Q: What surface does this nanobody cover on its target, a molecular chaperone from Lachnospiraceae?

The target is: MEDNRKEQVEALEALKDYNPKICKALNEIIPELKGEKKEDTQEYVDHIFRGVNWELQVINGTLSLLNEKEEQISKSKLNDIIAHINDAYVSKMDEKLAQVIEEELLPFAKALGGCVEKALA

The starting binder is: EVQLVESGGGLVQTGDSLRLSCAASGSTLRKYNMAWFRQAPGKQRELVARVYVIGLIIYADFAKVRFTISRDTAKQTVYLQMSSLRPEDTAVYYCAVESKDDAYWGQGTQVTVSS

Predicted starting complex, target first:
Amino acid sequence: MEDNRKEQVEALEALKDYNPKICKALNEIIPELKGEKKEDTQEYVDHIFRGVNWELQVINGTLSLLNEKEEQISKSKLNDIIAHINDAYVSKMDEKLAQVIEEELLPFAKALGGCVEKALA
Amino acid sequence: EVQLVESGGGLVQTGDSLRLSCAASGSTLRKYNMAWFRQAPGKQRELVARVYVIGLIIYADFAKVRFTISRDTAKQTVYLQMSSLRPEDTAVYYCAVESKDDAYWGQGTQVTVSS
């Protein structure tokens, strides 16, 4: 019956393993967007956000477990971050996108690691 | 101006699946988020799912397990795959395209789920 919890734990273990790669990639892309662009910067941005989307769907599927002991993830604050990122992306101003990544998305991603570990402990 | 045409609604039974489609005409969808909303009788219109231009997706809590939004950028079409339908999913489903300042809506497609 309570198979949903086992699935949530398995998803959070995968998120725990993947999230450091996202944090590293976000740290790498910030200076590229601020002016140190490479030929593959845009492709790298697109790749990063496919990974971010995967993390978002894991969070969606595991939110009850992530917040079981205490509210660690605010869905409304996360949705605000997503909207701000998209606004910056659509503006086509790379420095603005870098700023939102650095100030909002990366701090969230860094904190997420701890949130996942607490939920699994 | 964007014109939106929804399709795929209908009468189904509890447990069935449906796939809604929304085709955009006219201008490109590169500048707009695409979303599905629904409105049940006597209730306010509510978000079901949104896919942002950047490709990030959000779902309402009731939708996150049973529904999947996707898009085909070549066809300028967004889909809502609905699984394990329940009577409470009965509503008019609206396609929308959104930007920071603008929103355009389709006329809606009825989904009715009988017990």

A: It covers a helical face that mixes hydrophobic side chains with polar ones. Every structure and binding outcome here is a prediction from a modelled interface, not a measurement. Numbering is sequential along each chain, with no antibody scheme.

Q: Binder Val53 rests against target Tyr89 and Val90, its backbone hydrogen-bonding to Asn86, while binder Ile58 meets target Asn79. Would Val53→Ile + Ile58→Leu be worth keeping?

A: No, predicted binding declines sharply. No reliable pose emerges, so contacts cannot explain it. Both changes preserve hydrophobicity, which suggests that shape matters at one or both sites.

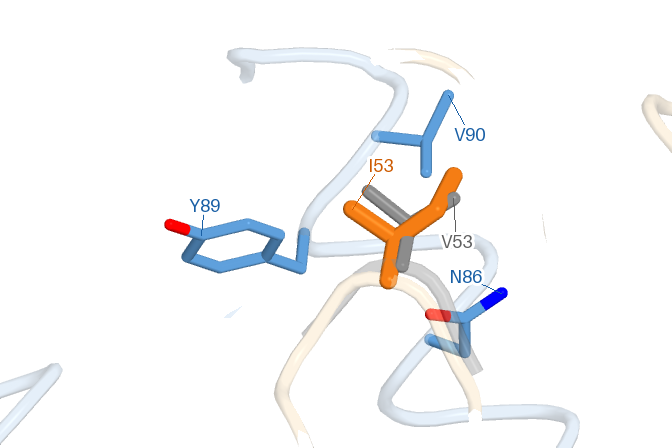
Val53→Ile beside target Asn86, Tyr89 and Val90, with the old side chain gray, the new one orange and target residues blue. These views use one predicted model apiece and draw its polar contacts as dashes; only those that persist from model to model count as bonds in the text.

Q: Binder Leu56 nestles among target Phe49, Val52, Asn53, Leu56 and Ile82, and binder Tyr59 has a backbone hydrogen bond to target Lys75. Does Leu56→Trp + Tyr59→Phe weaken binding?

A: Yes, it is predicted to. Tryptophan adds target Ile85, Leu105 and a hydrogen bond to Phe49's backbone, and phenylalanine adds target Asn60. But binder Val53 leaves target Tyr89, and binder Lys64 loses its hydrogen bond to target Asn60. The bulky ring may displace its neighbours.

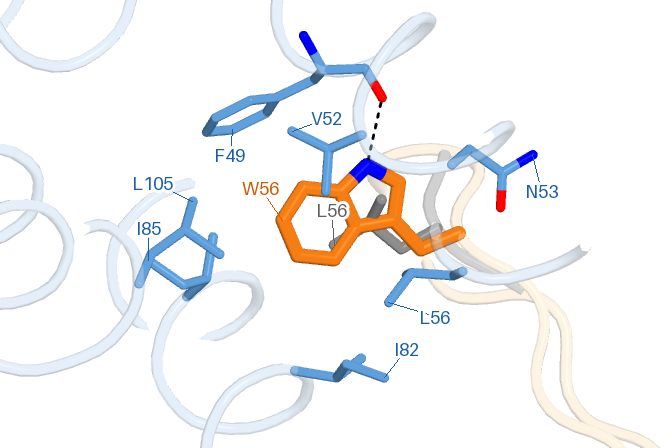
Leu56→Trp among target residues including Phe49, Ile82, Ile85 and Leu105.

Q: Binder Met34 has no lasting target contact, while Ile54 lies against target Phe49, Asn86 and Tyr89. How does Met34→Ser + Ile54→Val affect the bound state?

A: The modelled bound state is stabilised, making this the best design so far. Valine keeps those partners and the backbone hydrogen bond to Asn86, though binder Leu56 loses target Phe49. The smaller valine may fit more easily, or serine may act indirectly.

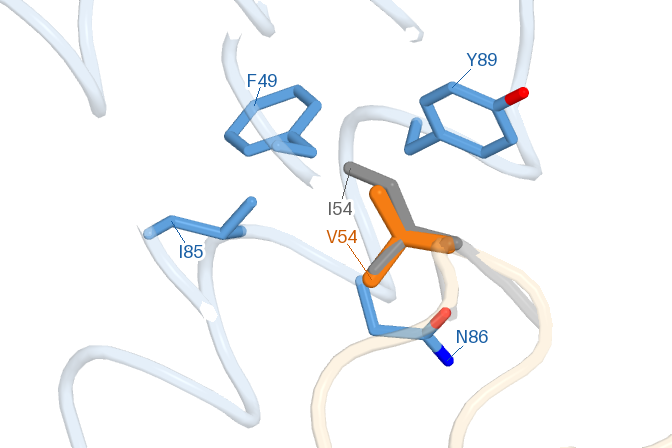
Ile54→Val beside target Phe49, Ile85, Asn86 and Tyr89.

Q: In that design, binder Val54 holds those contacts and Ile58 touches target Asn79 and Ile82. How do you rate Val54→Ile + Ile58→Thr?

A: Most likely harmful to predicted binding. Isoleucine keeps valine's partners and binder Leu56 regains target Phe49, but threonine only grazes Asn79 and Ile82. Lost hydrophobic packing at 58 or added bulk at 54 could be responsible.

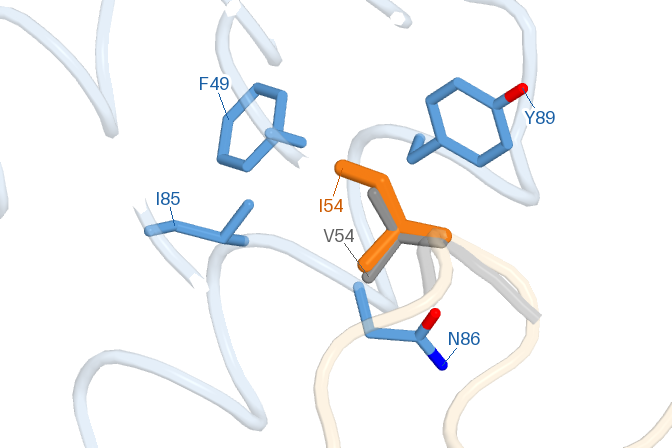
Val54→Ile beside target Phe49, Ile85, Asn86 and Tyr89.

Q: Binder Asn33 hydrogen-bonds to target Asn86, and binder Tyr52 covers target Ile82, Ala83 and Asn86. Asn33→Thr + Tyr52→Trp would impair recognition: true?

A: True, computed recognition is greatly impaired. Threonine keeps the hydrogen bond, but tryptophan misses Ala83 and binder Ile58 loses target Asn79. The larger ring may sit poorly against this helix.

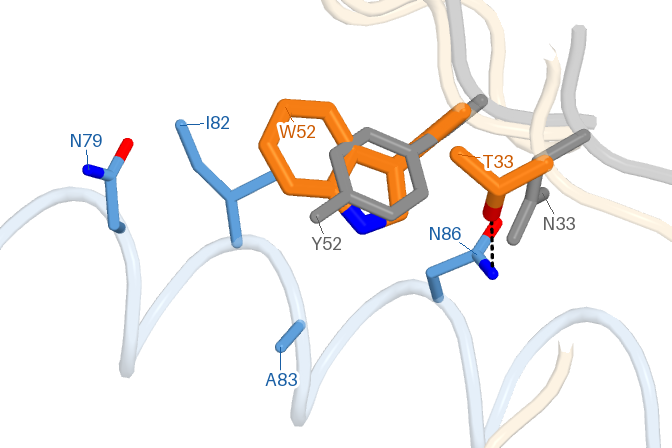
Asn33→Thr + Tyr52→Trp near target Asn79, Ile82, Ala83 and Asn86.

Q: Binder Gly55 brushes target Asn53, and binder Tyr59 has its backbone bond to target Lys75. Would Gly55→Asp + Tyr59→Phe be worth adopting?

A: No, expected binding falls steeply, with no dependable pose to inspect. Glycine allows tight turns and close approaches that aspartate may not.

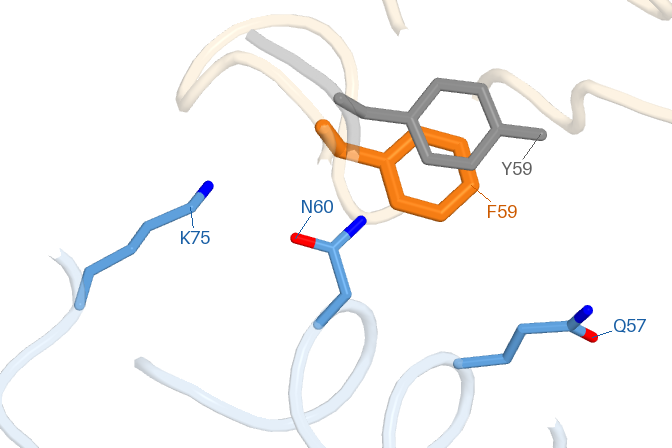
Tyr59→Phe near target Gln57, Asn60 and Lys75.

Q: Binder Asn33 bonds to target Asn86, and binder Ile57 makes backbone hydrogen bonds to target Asn53 and Gln57. Does Asn33→Pro + Ile57→Gln weaken binding?

A: Yes, by a large predicted margin. The binder settles differently, its proline skimming target His47 and its glutamine target Lys21. Proline lacks asparagine's hydrogen-bonding side chain and may also distort CDR1.

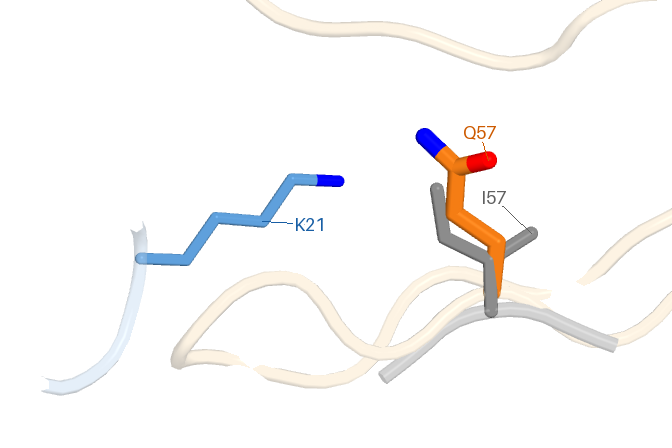
Ile57→Gln near target Lys21, with the earlier binder overlaid on the variant's pose.

Q: With binder Asn33 bonded to target Asn86 and binder Gly55 just reaching target Asn53, what does Asn33→Leu + Gly55→Thr do to the bound state?

A: It is strongly destabilised in the model, and no pose is convincing. Removing a polar partner for Asn86 or crowding the CDR2 turn could each explain that.

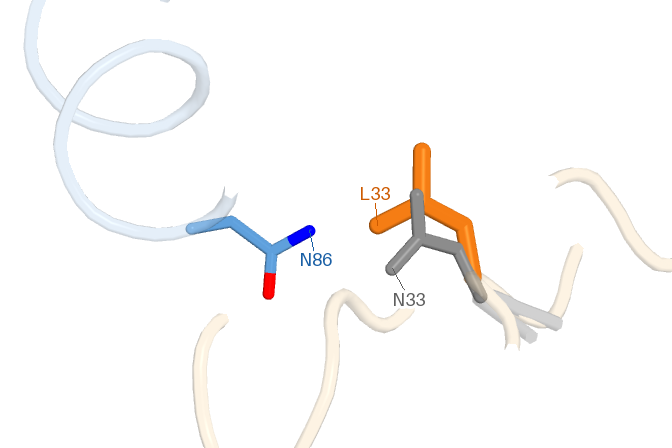
Asn33→Leu near target Asn86, with the variant overlaid on the earlier pose.

Q: Binder Arg30 and Lys31, in CDR1, make no consistent target contact. How do you rate Arg30→Ser + Lys31→Asn?

A: Most likely beneficial: predicted binding improves, and both changes carry forward. Neither new residue holds the target, so contacts do not explain the gain. Shedding positive charge may help.

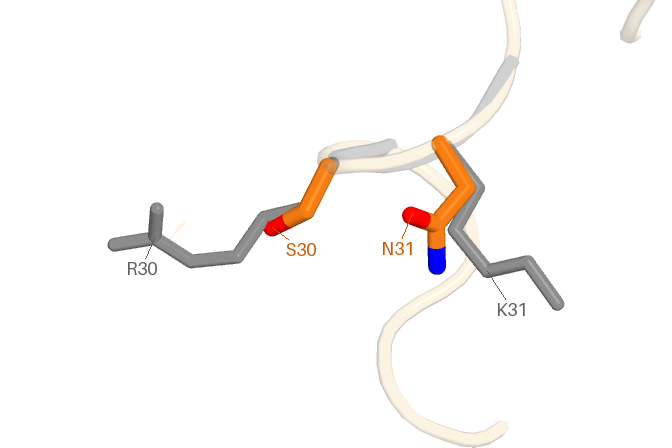
Arg30→Ser + Lys31→Asn, with no target residue close enough to draw.

Q: Binder Gly55 grazes target Asn53, and the backbone of binder Ile57 bonds to target Asn53 and Gln57. Is it true that Gly55→Val + Ile57→Pro would impair recognition?

A: True, modelled recognition suffers severely, leaving no trustworthy pose. Proline has no backbone amide hydrogen to donate, and both changes may restrict the loop's shape.

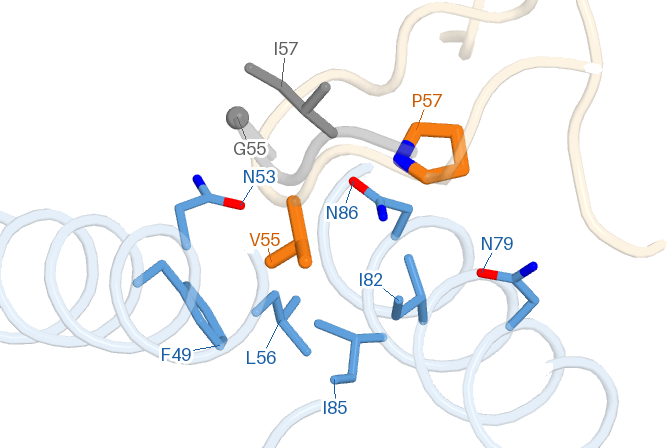
Gly55→Val + Ile57→Pro among target residues including Phe49, Asn53 and Ile82.

Q: Binder Val54 meets target Phe49, Asn86 and Tyr89, while binder Tyr59 now leans on target Gln57 besides bonding to Lys75. Would Val54→Ile + Tyr59→His be worth keeping?

A: No, predicted binding declines. Isoleucine keeps the same partners and histidine hydrogen-bonds to Gln57, but binder Leu56 loses a contact with target Ile85, and binder Lys64 its bond to target Asn60. Both returns to isoleucine fare worse, hinting that valine fits better, though neither isolates it.

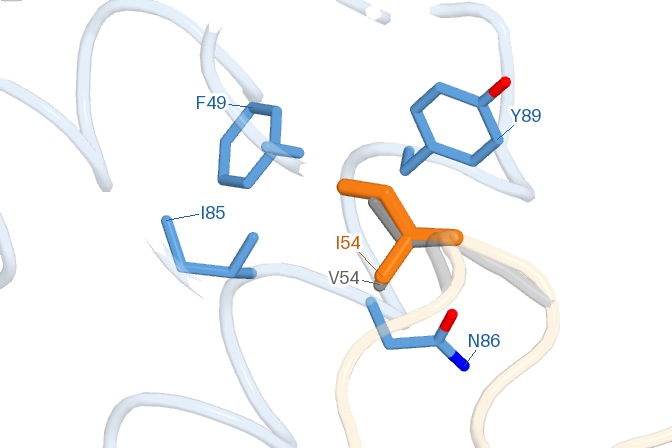
Val54→Ile near target Phe49, Ile85, Asn86 and Tyr89.

Q: Binder Gly55 lightly touches target Asn53, and binder Tyr59 engages target Gln57 and Lys75. Does Gly55→Arg + Tyr59→Asp weaken binding?

A: Yes, computed binding is far weaker, and the pose is uncertain. Acidic, basic, polar and hydrophobic replacements for glycine all accompany large losses, which suggests a need for space or backbone freedom, although each comes with a second change.

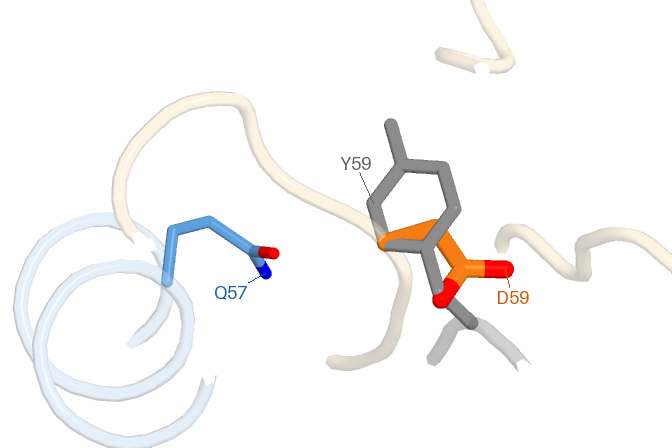
Tyr59→Asp near target Gln57, with the variant overlaid on the earlier pose.

Q: Binder Ile57 has backbone bonds to target Asn53 and Gln57, and binder Ile58 now only brushes target Asn79 and Ile82. How would you characterise the bound state after Ile57→Val + Ile58→Ser?

A: It is predicted to be destabilised. Valine retains only the Asn53 bond, serine grazes only Asn79, and binder Lys64 loses its bond to target Asn60. The larger side chains may help seat this strand.

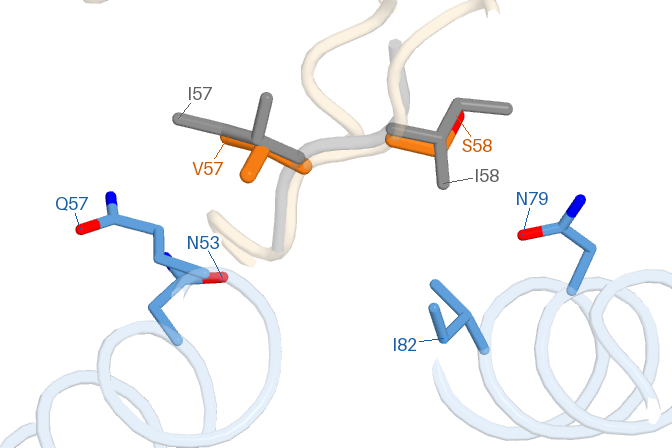
Ile57→Val + Ile58→Ser beside target Asn53, Gln57, Asn79 and Ile82.

Q: Binder Asn33 and Val53 both bond to target Asn86, and the valine also meets target Tyr89 and Val90. How do you rate Asn33→Leu + Val53→Thr?

A: Most likely very harmful to modelled binding, with no reliable pose. Leucine's side chain cannot hydrogen-bond, and threonine brings a hydroxyl to a hydrophobic patch, so either could be responsible.

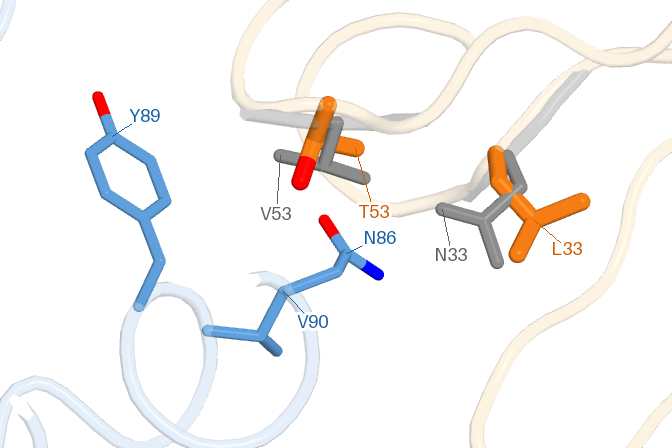
Asn33→Leu + Val53→Thr near target Asn86, Tyr89 and Val90, with the variant overlaid on the earlier pose.

Q: Binder Val54 contacts target Phe49, Asn86 and Tyr89, and binder Leu56 contacts target Val52, Asn53, Leu56, Ile82 and Ile85. Val54→Tyr + Leu56→Ile would impair recognition: true?

A: True, expected recognition is much poorer, and no clear pose forms. Tyrosine may be too large, or isoleucine may branch too near the backbone to fit between the helices.

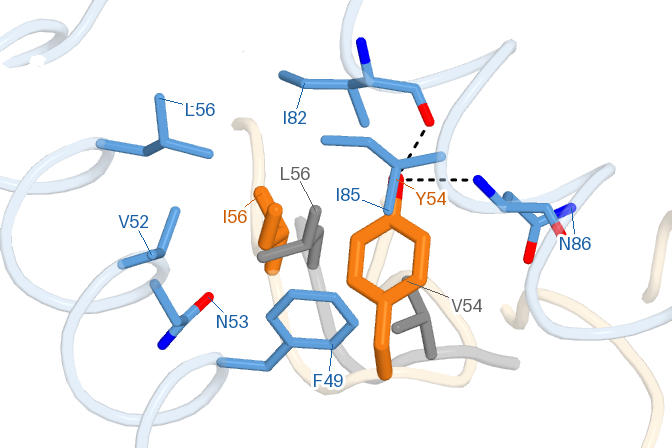
Val54→Tyr + Leu56→Ile among target residues including Phe49, Val52, Ile82 and Asn86.

Q: Binder Thr28 in CDR1 and Lys100 in CDR3 have no persistent target contacts. Would Thr28→Asp + Lys100→Ser be worth keeping?

A: Yes, predicted binding improves, and both changes stay. Contacts do not explain it: neither new residue engages the target steadily, and binder Lys64 loses its bond to target Asn60. Lower net positive charge is again a possible reason.

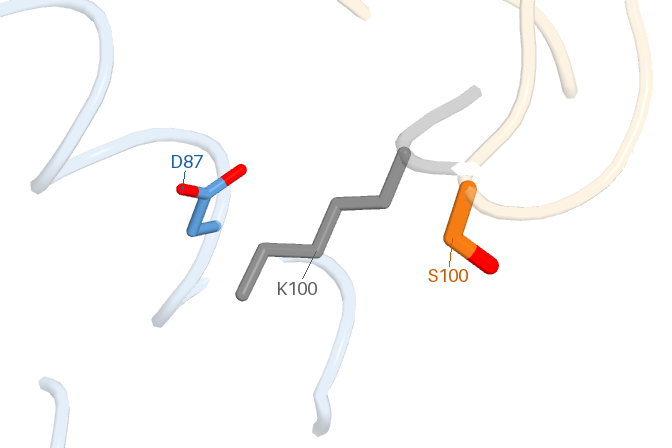
Lys100→Ser near target Asp87.

Q: Which design is best overall?

A: The one carrying Thr28→Asp + Arg30→Ser + Lys31→Asn + Met34→Ser + Ile54→Val + Lys100→Ser. Its predicted binding is far better than the starting design's, and its interface is modelled with confidence.

Its sequence is: EVQLVESGGGLVQTGDSLRLSCAASGSDLSNYNSAWFRQAPGKQRELVARVYVVGLIIYADFAKVRFTISRDTAKQTVYLQMSSLRPEDTAVYYCAVESSDDAYWGQGTQVTVSS

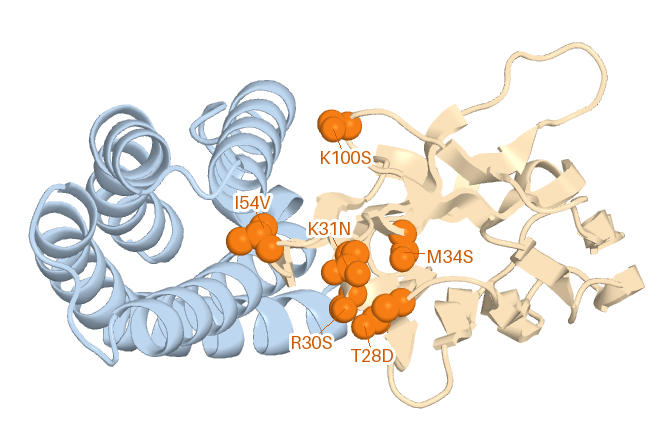
The final complex, with the target pale blue, the binder pale orange and the changed side chains as orange spheres.

Q: What does this target want from a binder?

A: The predictions favor a closely fitting CDR2 with moderately sized hydrophobic side chains. Binder Val53 covers target Tyr89 and Val90, binder Val54 and Leu56 fill the patch around target Phe49, Ile82 and Ile85, and binder Tyr52 and Ile58 flank target Ile82.

Polar contacts frame that packing. Target Asn86 hydrogen-bonds with binder Asn33 and the backbone at 53 and 54. Binder Ile57 makes backbone bonds to target Asn53 and Gln57, while target Lys75 takes a backbone bond from binder Tyr59 and a salt bridge from binder Asp61.

The predictions also favor keeping binder Gly55 and reducing positive charge outside the contact area. They disfavor larger rings at binder positions 52, 54 and 56, small polar residues at 58, and proline at 33 or 57. Because all the changes come in pairs, each single-position preference remains an inference.